An arginine on a helix of a bacterial acylphosphatase marks the target site, a positive charge beside a cluster of aromatic side chains. The binder is a nanobody. All the structures and binding outcomes described here come from computation, and none has been measured.

Target sequence: MAKRFVVYGRVQGVGFRYFTWKEAEKIGIKGTVRNCVDGSVEIVAEGNDEQLQDFYNWLKVGPRTASVKRVLEDYIENKRYSDFSIIHR

Starting nanobody: QVQLVESGGGLVQAGGSLRLSCTASGRTFIIDEVAWFRQAPGKEREFLATVNWRTGSTYYMDSVKGRFTISRDKGKNTVYLQMDSLKPEDTAVYYCTAIINGRGSGPYWGQGTQVTVSS

Backbone model:
């Protein structure tokens, strides 16, 4: 199954994408992470229910370098990603 | 392909300074963000600092804030880490990493440069 997360807060320019990539690899999440024009970070995440819940719980806190205010989530269709990548718009 | 090459490591006495460099080379690429990490023996790789390529905005971990300065030279595709007031605890292999637009999984990493701080 797959979800789209949008993370708001002080989350760009603080290494957030690096830490998100590291955490995704640790949990086994496939998908993408990107900086958005509005200052948010968008993540597409594919995994089982437990993996997605673990990832969401991490995103709500984020790394110490960031200040996460809000995480919005939506279900999306699987794209069958083979890895987790940092991408651009 | 884009390659990152670190340089400037070495042996230095406690209280001393070193300046590390990280130069990106290759065919057409756009750097988005560059960060410095280090890895001491038996420890996980530790994030230290990052710089946004377009804006020059920086962020530092508390362990190095005030002692280390990250900067970039867009004309040379080079990022620097100025390390002042070095401590034996700073002994590690230092790595730069870059997020490059239009490039695959994960960020690009350099080979690392050894920094050894003697007491």

Residues are numbered sequentially along each chain, not by an antibody scheme, and every mutation is in the nanobody. In the starting model, that arginine, target Arg17, forms salt bridges with Asp32 and Glu33 of the nanobody's CDR1 loop. CDR2 lies against target Val14 and Thr65, while CDR3 reaches target Tyr18, Trp21 and the stretch from Asp83 to His88.

Is binding enhanced by p.Asp32Phe, which replaces a CDR1 aspartate that pairs with target Arg17 and rests against His88? No, predicted binding is diminished, and the starting design stays. The model cannot place this variant reliably. Phenylalanine has no charge to offer the arginine, so loss of the salt bridge is a likely cause.

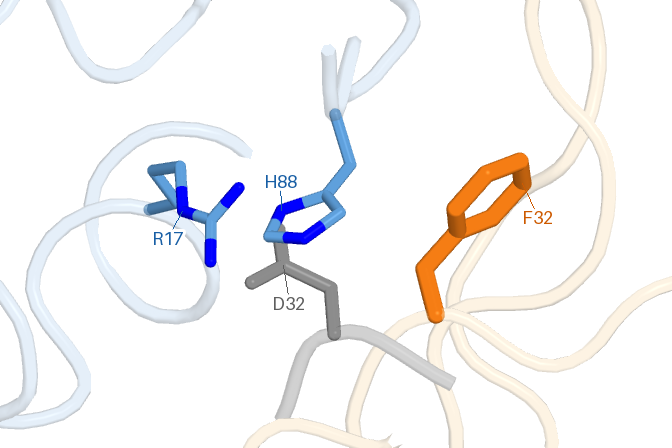
Mutation p.Asp32Phe near target Arg17 and His88, with the old side chain in gray, the new one in orange and target residues in blue. Throughout, dashed lines are the polar contacts of just the one model drawn; the discussion ignores those that don't recur across predictions.

In CDR3, Asn101 lies against target His88 and hydrogen-bonds to it, while Gly106 only grazes target Trp21 and Ile86. Is a design with p.Asn101Ile and p.Gly106Lys going to bind worse? No, it is predicted to bind better, and both mutations are carried forward. Ile101 keeps the packing without the hydrogen bond, and Lys106 lies against target Trp21. Added nonpolar contact may help, but neither mutation can be credited alone.

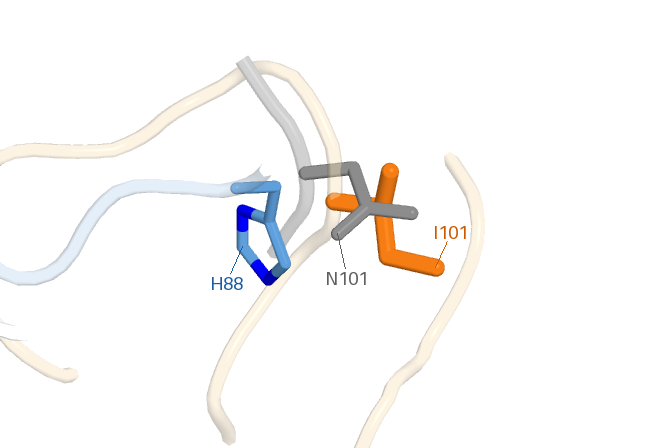
Mutation p.Asn101Ile beside target His88.

Would p.Ser105Thr hurt the nanobody's grip, given that this CDR3 serine now shares a main-chain hydrogen bond with target Ile86? No, binding is expected to hold about steady, and the serine is kept. Threonine makes the same backbone bond, and its extra methyl group seems to add little.

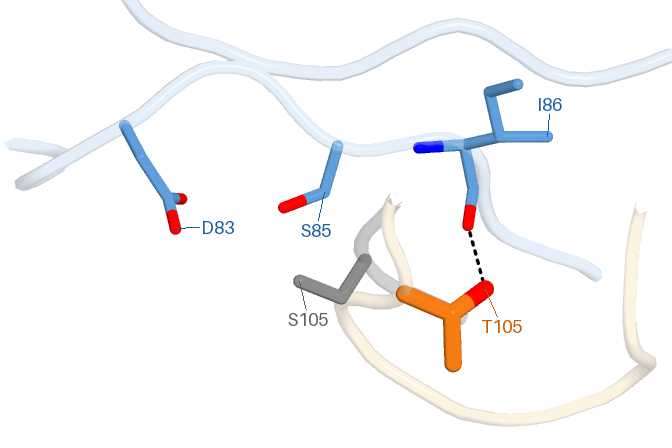
Mutation p.Ser105Thr with target Asp83, Ser85 and Ile86.

Pro107 of CDR3 sits against target Trp21 and Ile86. Is binding enhanced by p.Pro107Tyr? No, it is greatly diminished in the prediction, so proline stays. No trustworthy arrangement of the complex emerges. Proline is compact and restricts the backbone, and a tyrosine may both crowd the site and loosen the loop.

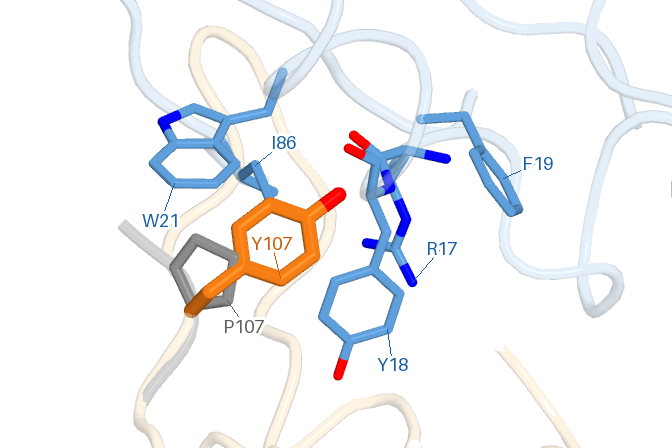
Mutation p.Pro107Tyr laid onto the earlier design's pose, with target Arg17, Tyr18, Phe19, Trp21 and Ile86.

Is the nanobody going to bind worse with p.Thr50Ile, at a CDR2 threonine that leans on target Val14? No, it is predicted to bind far better, and this becomes the best design so far. Ile50 only brushes target Gly13, Val14 and Gly15, so the contacts do not explain the large gain. A nonpolar side chain might suit the space beside this loop or settle neighboring nanobody residues.

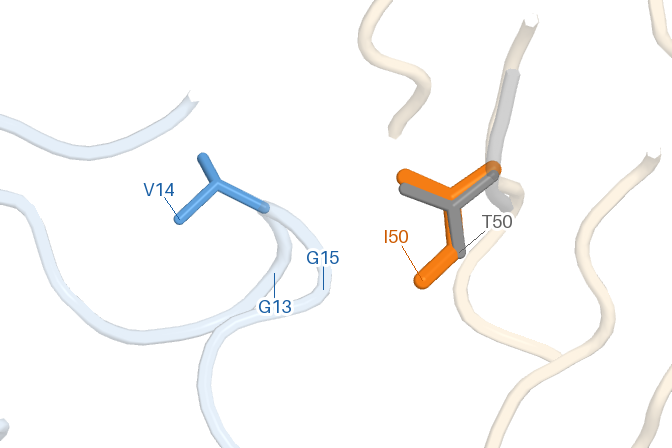
Mutation p.Thr50Ile beside target Gly13, Val14 and Gly15.

Within CDR3, Ile101 touches target His88, and Pro107 now nestles among target Tyr18, Trp21 and Ile86. Would p.Ile101Ser with p.Pro107Leu hurt the grip? Yes, modelled binding weakens sharply, and neither mutation is kept. The docking is too uncertain to show new contacts. Serine offers less packing surface and leucine lacks proline's ring, so either could be responsible.

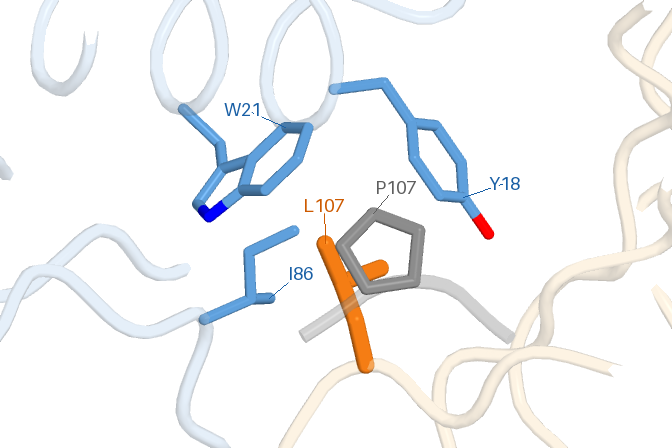
Mutation p.Pro107Leu among target Tyr18, Trp21 and Ile86.

Is binding enhanced by p.Ser105Val, at the CDR3 serine whose backbone bonds to that of target Ile86? Yes, predicted binding is enhanced, and valine joins the best design so far. It keeps the bond and adds packing against Ile86. Nearby, nanobody Gly102 gains hydrogen bonding with target His88, and nanobody Lys106 meets target Asp83. Since the similarly shaped threonine makes little difference, the benefit probably comes from a fully nonpolar side chain.

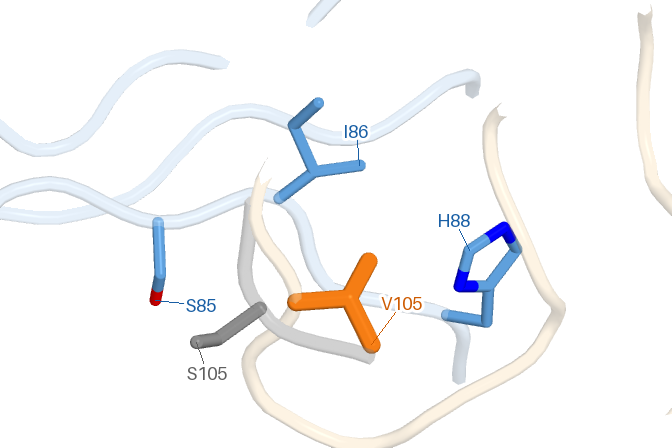
Mutation p.Ser105Val with target Ser85, Ile86 and His88.

Ile50 in CDR2 skims target Gly13 to Gly15, and Gly104 in CDR3 skims target Ser85 to Ile87. Is a design with p.Ile50Leu and p.Gly104Pro going to bind worse? Yes, far worse by prediction, and both are dropped.

Leu50 does pack against target Gly13 and Val14, and Pro104 against target Ile87. Other gains include a salt bridge from nanobody Glu44 to target Lys22. However, nanobody Phe37 leaves target Phe19, nanobody Lys106 leaves target Trp21, and nanobody Gly102 loses some bonding to target His88. The interface may have shifted unfavorably, through either mutation or both: new contacts need not mean a better fit.

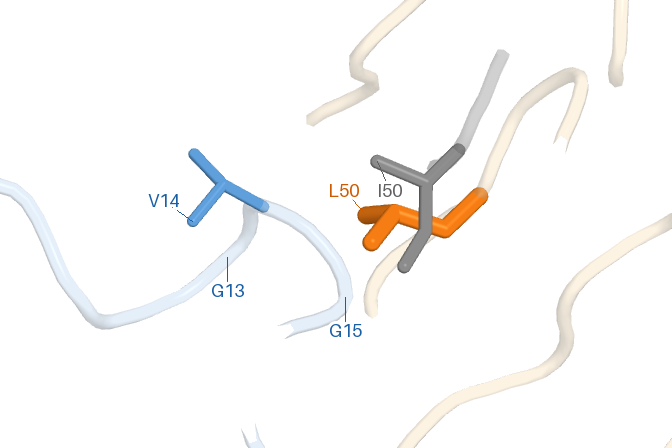
Mutation p.Ile50Leu beside target Gly13, Val14 and Gly15.

Would p.Gly102Ala hurt the grip, where the CDR3 glycine hydrogen-bonds with target His88? Yes, it is expected to weaken binding, so glycine stays. Alanine retains some hydrogen bonding to His88, but the link between the two main chains is gone. The loop may need a backbone shape, or a closeness of approach, that glycine allows most easily.

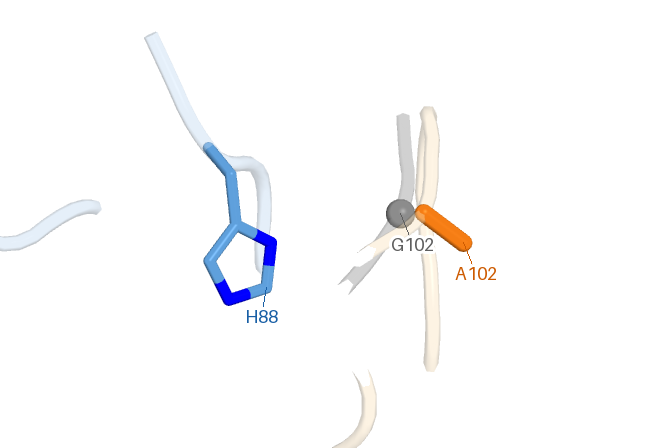
Mutation p.Gly102Ala next to target His88.

In CDR3, Val105 both packs and pairs backbones with target Ile86, while Pro107 contacts target Tyr18, Trp21 and Ile86. Is binding enhanced by p.Val105Thr with p.Pro107Ala? No, computed binding falls steeply, and the pair is set aside. No dependable pose is found. Threonine puts a hydroxyl into a nonpolar contact and alanine removes the proline ring, and both could contribute.

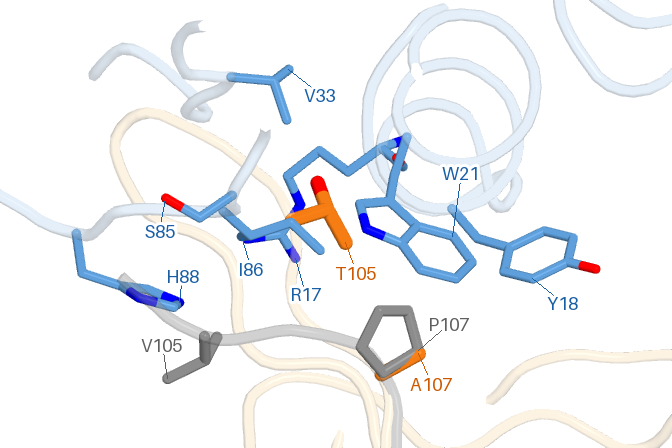
Mutations p.Val105Thr and p.Pro107Ala laid onto the earlier design's pose, with target residues including Tyr18, Trp21 and Ile86.

Is the nanobody going to bind worse with p.Pro107Phe, which puts an aromatic ring where CDR3 meets target Tyr18, Trp21 and Ile86? Yes, it is predicted to bind much worse, and proline is retained. As with tyrosine, the model settles on no clear placement. Tyrosine's hydroxyl is therefore unlikely to be the main problem, and loss of proline's shape is the more plausible one.

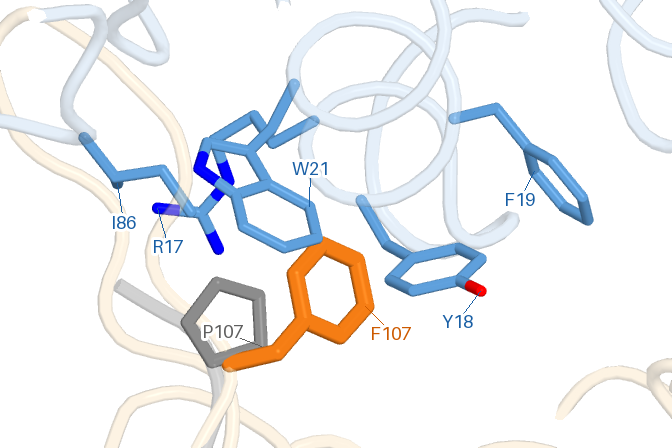
Mutation p.Pro107Phe laid onto the earlier design's pose, with target Arg17, Tyr18, Phe19, Trp21 and Ile86.

Ile50 of CDR2 lightly touches target Gly13 to Gly15, and Ile101 of CDR3 rests on target His88. Would p.Ile50Thr with p.Ile101Tyr hurt the grip? Yes, modelled binding weakens, and both isoleucines stay. Thr50 just reaches target Gly13 and Gly15, and Tyr101 still lies on His88. Undoing the earlier gain at position 50 could account for the decline, which leaves tyrosine's own effect unknown.

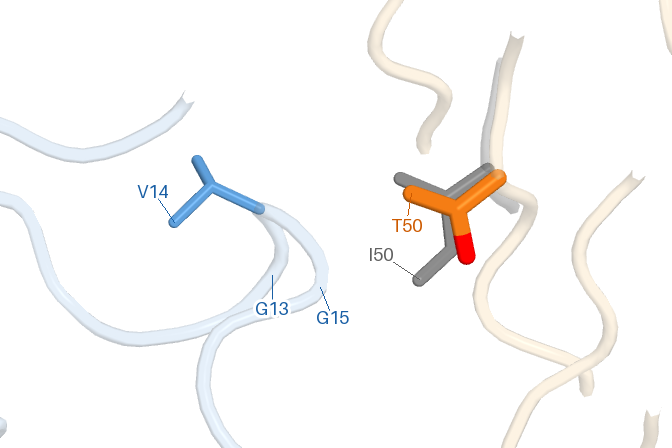
Mutation p.Ile50Thr beside target Gly13, Val14 and Gly15.

Is binding enhanced by p.Glu33Pro with p.Ile101Thr, which replace a CDR1 salt-bridge partner of target Arg17 and a CDR3 contact with target His88? No, it is predicted to be severely diminished, and neither is adopted. The variant's position on the target is unresolved. Proline removes the charge and may distort CDR1, though the smaller, more polar threonine may share the blame.

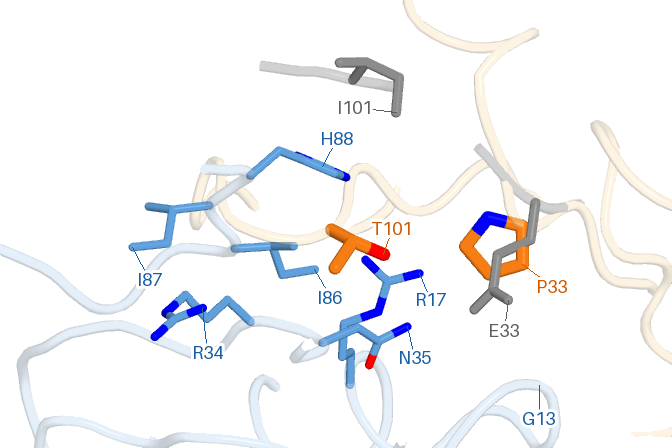
Mutations p.Glu33Pro and p.Ile101Thr laid onto the earlier design's pose, with target residues including Arg17 and His88.

Ile99 of CDR3 spans target Arg17 and Ile86. Is the p.Ile99Val variant going to bind worse? Yes, far worse in the computation, so isoleucine remains. There is no reliable structure to inspect. Valine is only one carbon smaller, which suggests that isoleucine's full reach is needed to fill the space between the target's helix and strand.

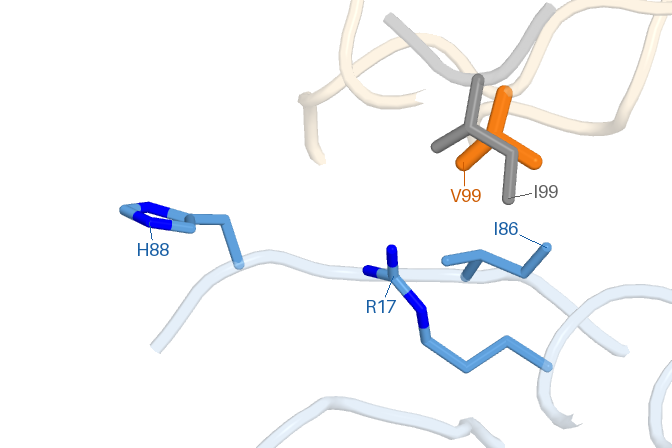
Mutation p.Ile99Val with target Arg17, Ile86 and His88.

Would p.Tyr59Asn hurt the grip, at a CDR2 tyrosine lying across target Val14 and Thr65? Yes, predicted binding weakens, and tyrosine is kept. Asn59 hydrogen-bonds to the backbone of target Gly13, and nanobody Ile50 now packs against target Val14. These gains apparently do not repay the loss of the broad aromatic surface.

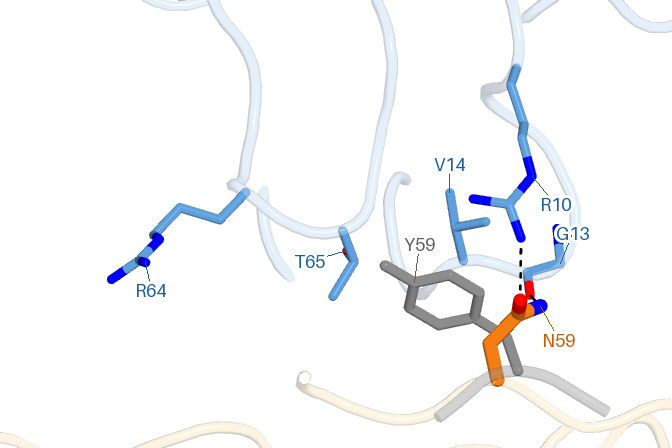
Mutation p.Tyr59Asn with target Arg10, Gly13, Val14, Arg64 and Thr65.

Gly104 makes glancing contact with target Ser85 to Ile87, and Pro107 sits among target Tyr18, Trp21 and Ile86. Is binding enhanced by the CDR3 pair p.Gly104Glu and p.Pro107Leu? No, it drops heavily in the model, and the best design so far stands. New contacts cannot be assigned with confidence. The result matches the other replacements of Pro107, although the added glutamate may also carry a cost.

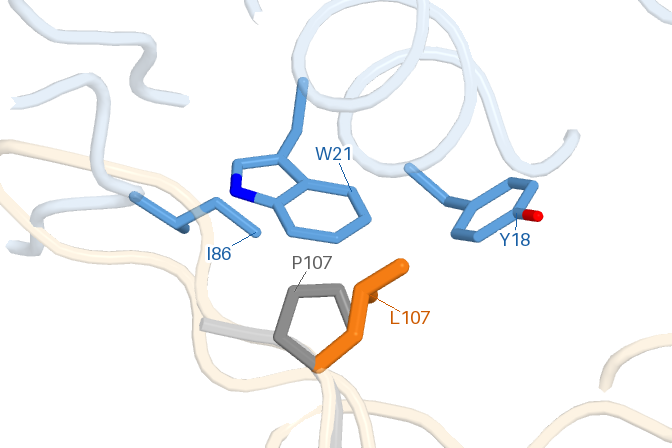
Mutation p.Pro107Leu laid onto the earlier design's pose, with target Tyr18, Trp21 and Ile86.

Is the nanobody going to bind worse with p.Gly102Arg, at the CDR3 glycine that pairs backbones with target His88? Yes, it is expected to bind far worse, and glycine is kept. The model yields no convincing complex. Together with the milder loss for alanine, this suggests that the position has little tolerance for a side chain, especially a long, charged one.

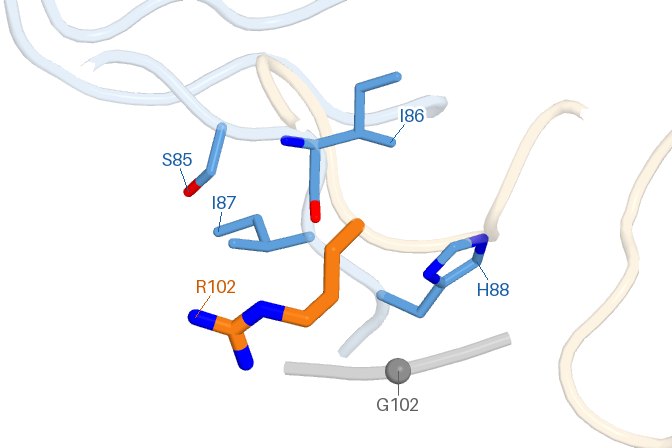
Mutation p.Gly102Arg laid onto the earlier design's pose, with target Ser85, Ile86, Ile87 and His88.

The best design overall carries p.Thr50Ile, p.Asn101Ile, p.Ser105Val and p.Gly106Lys. It is predicted to bind far better than the starting nanobody, and its interface is modelled with confidence.

Final nanobody: QVQLVESGGGLVQAGGSLRLSCTASGRTFIIDEVAWFRQAPGKEREFLAIVNWRTGSTYYMDSVKGRFTISRDKGKNTVYLQMDSLKPEDTAVYYCTAIIIGRGVKPYWGQGTQVTVSS

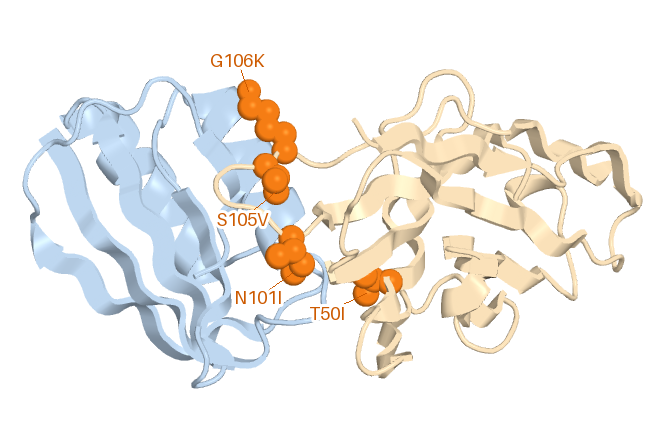
The whole final complex, with the target in pale blue, the nanobody in pale orange and side chains that differ from the start as orange spheres.

Against this target, the predictions favor acidic residues at nanobody positions 32 and 33, facing target Arg17, and a closely fitted, largely nonpolar CDR3. In that loop, Ile99 bridges target Arg17 and Ile86, Val105 packs and bonds with target Ile86, Gly102 pairs with the backbone of target His88, and Pro107 fits against target Tyr18, Trp21 and Ile86. Ile101 and Lys106 are favored as a pair, the first resting on target His88 and the second touching target Trp21 and forming a salt bridge with Asp83.

In CDR2, the predictions prefer isoleucine to threonine at position 50, and aromatic Tyr59 over target Val14 and Thr65. The framework's Phe37, Phe47 and Trp109 cover target Tyr18 and Phe19, though no mutation tests them. The changes to avoid are replacing nanobody Pro107, adding a side chain at 102, shortening Ile99, trading Tyr59 for a small polar residue, and giving up the acidic partners of the target's arginine.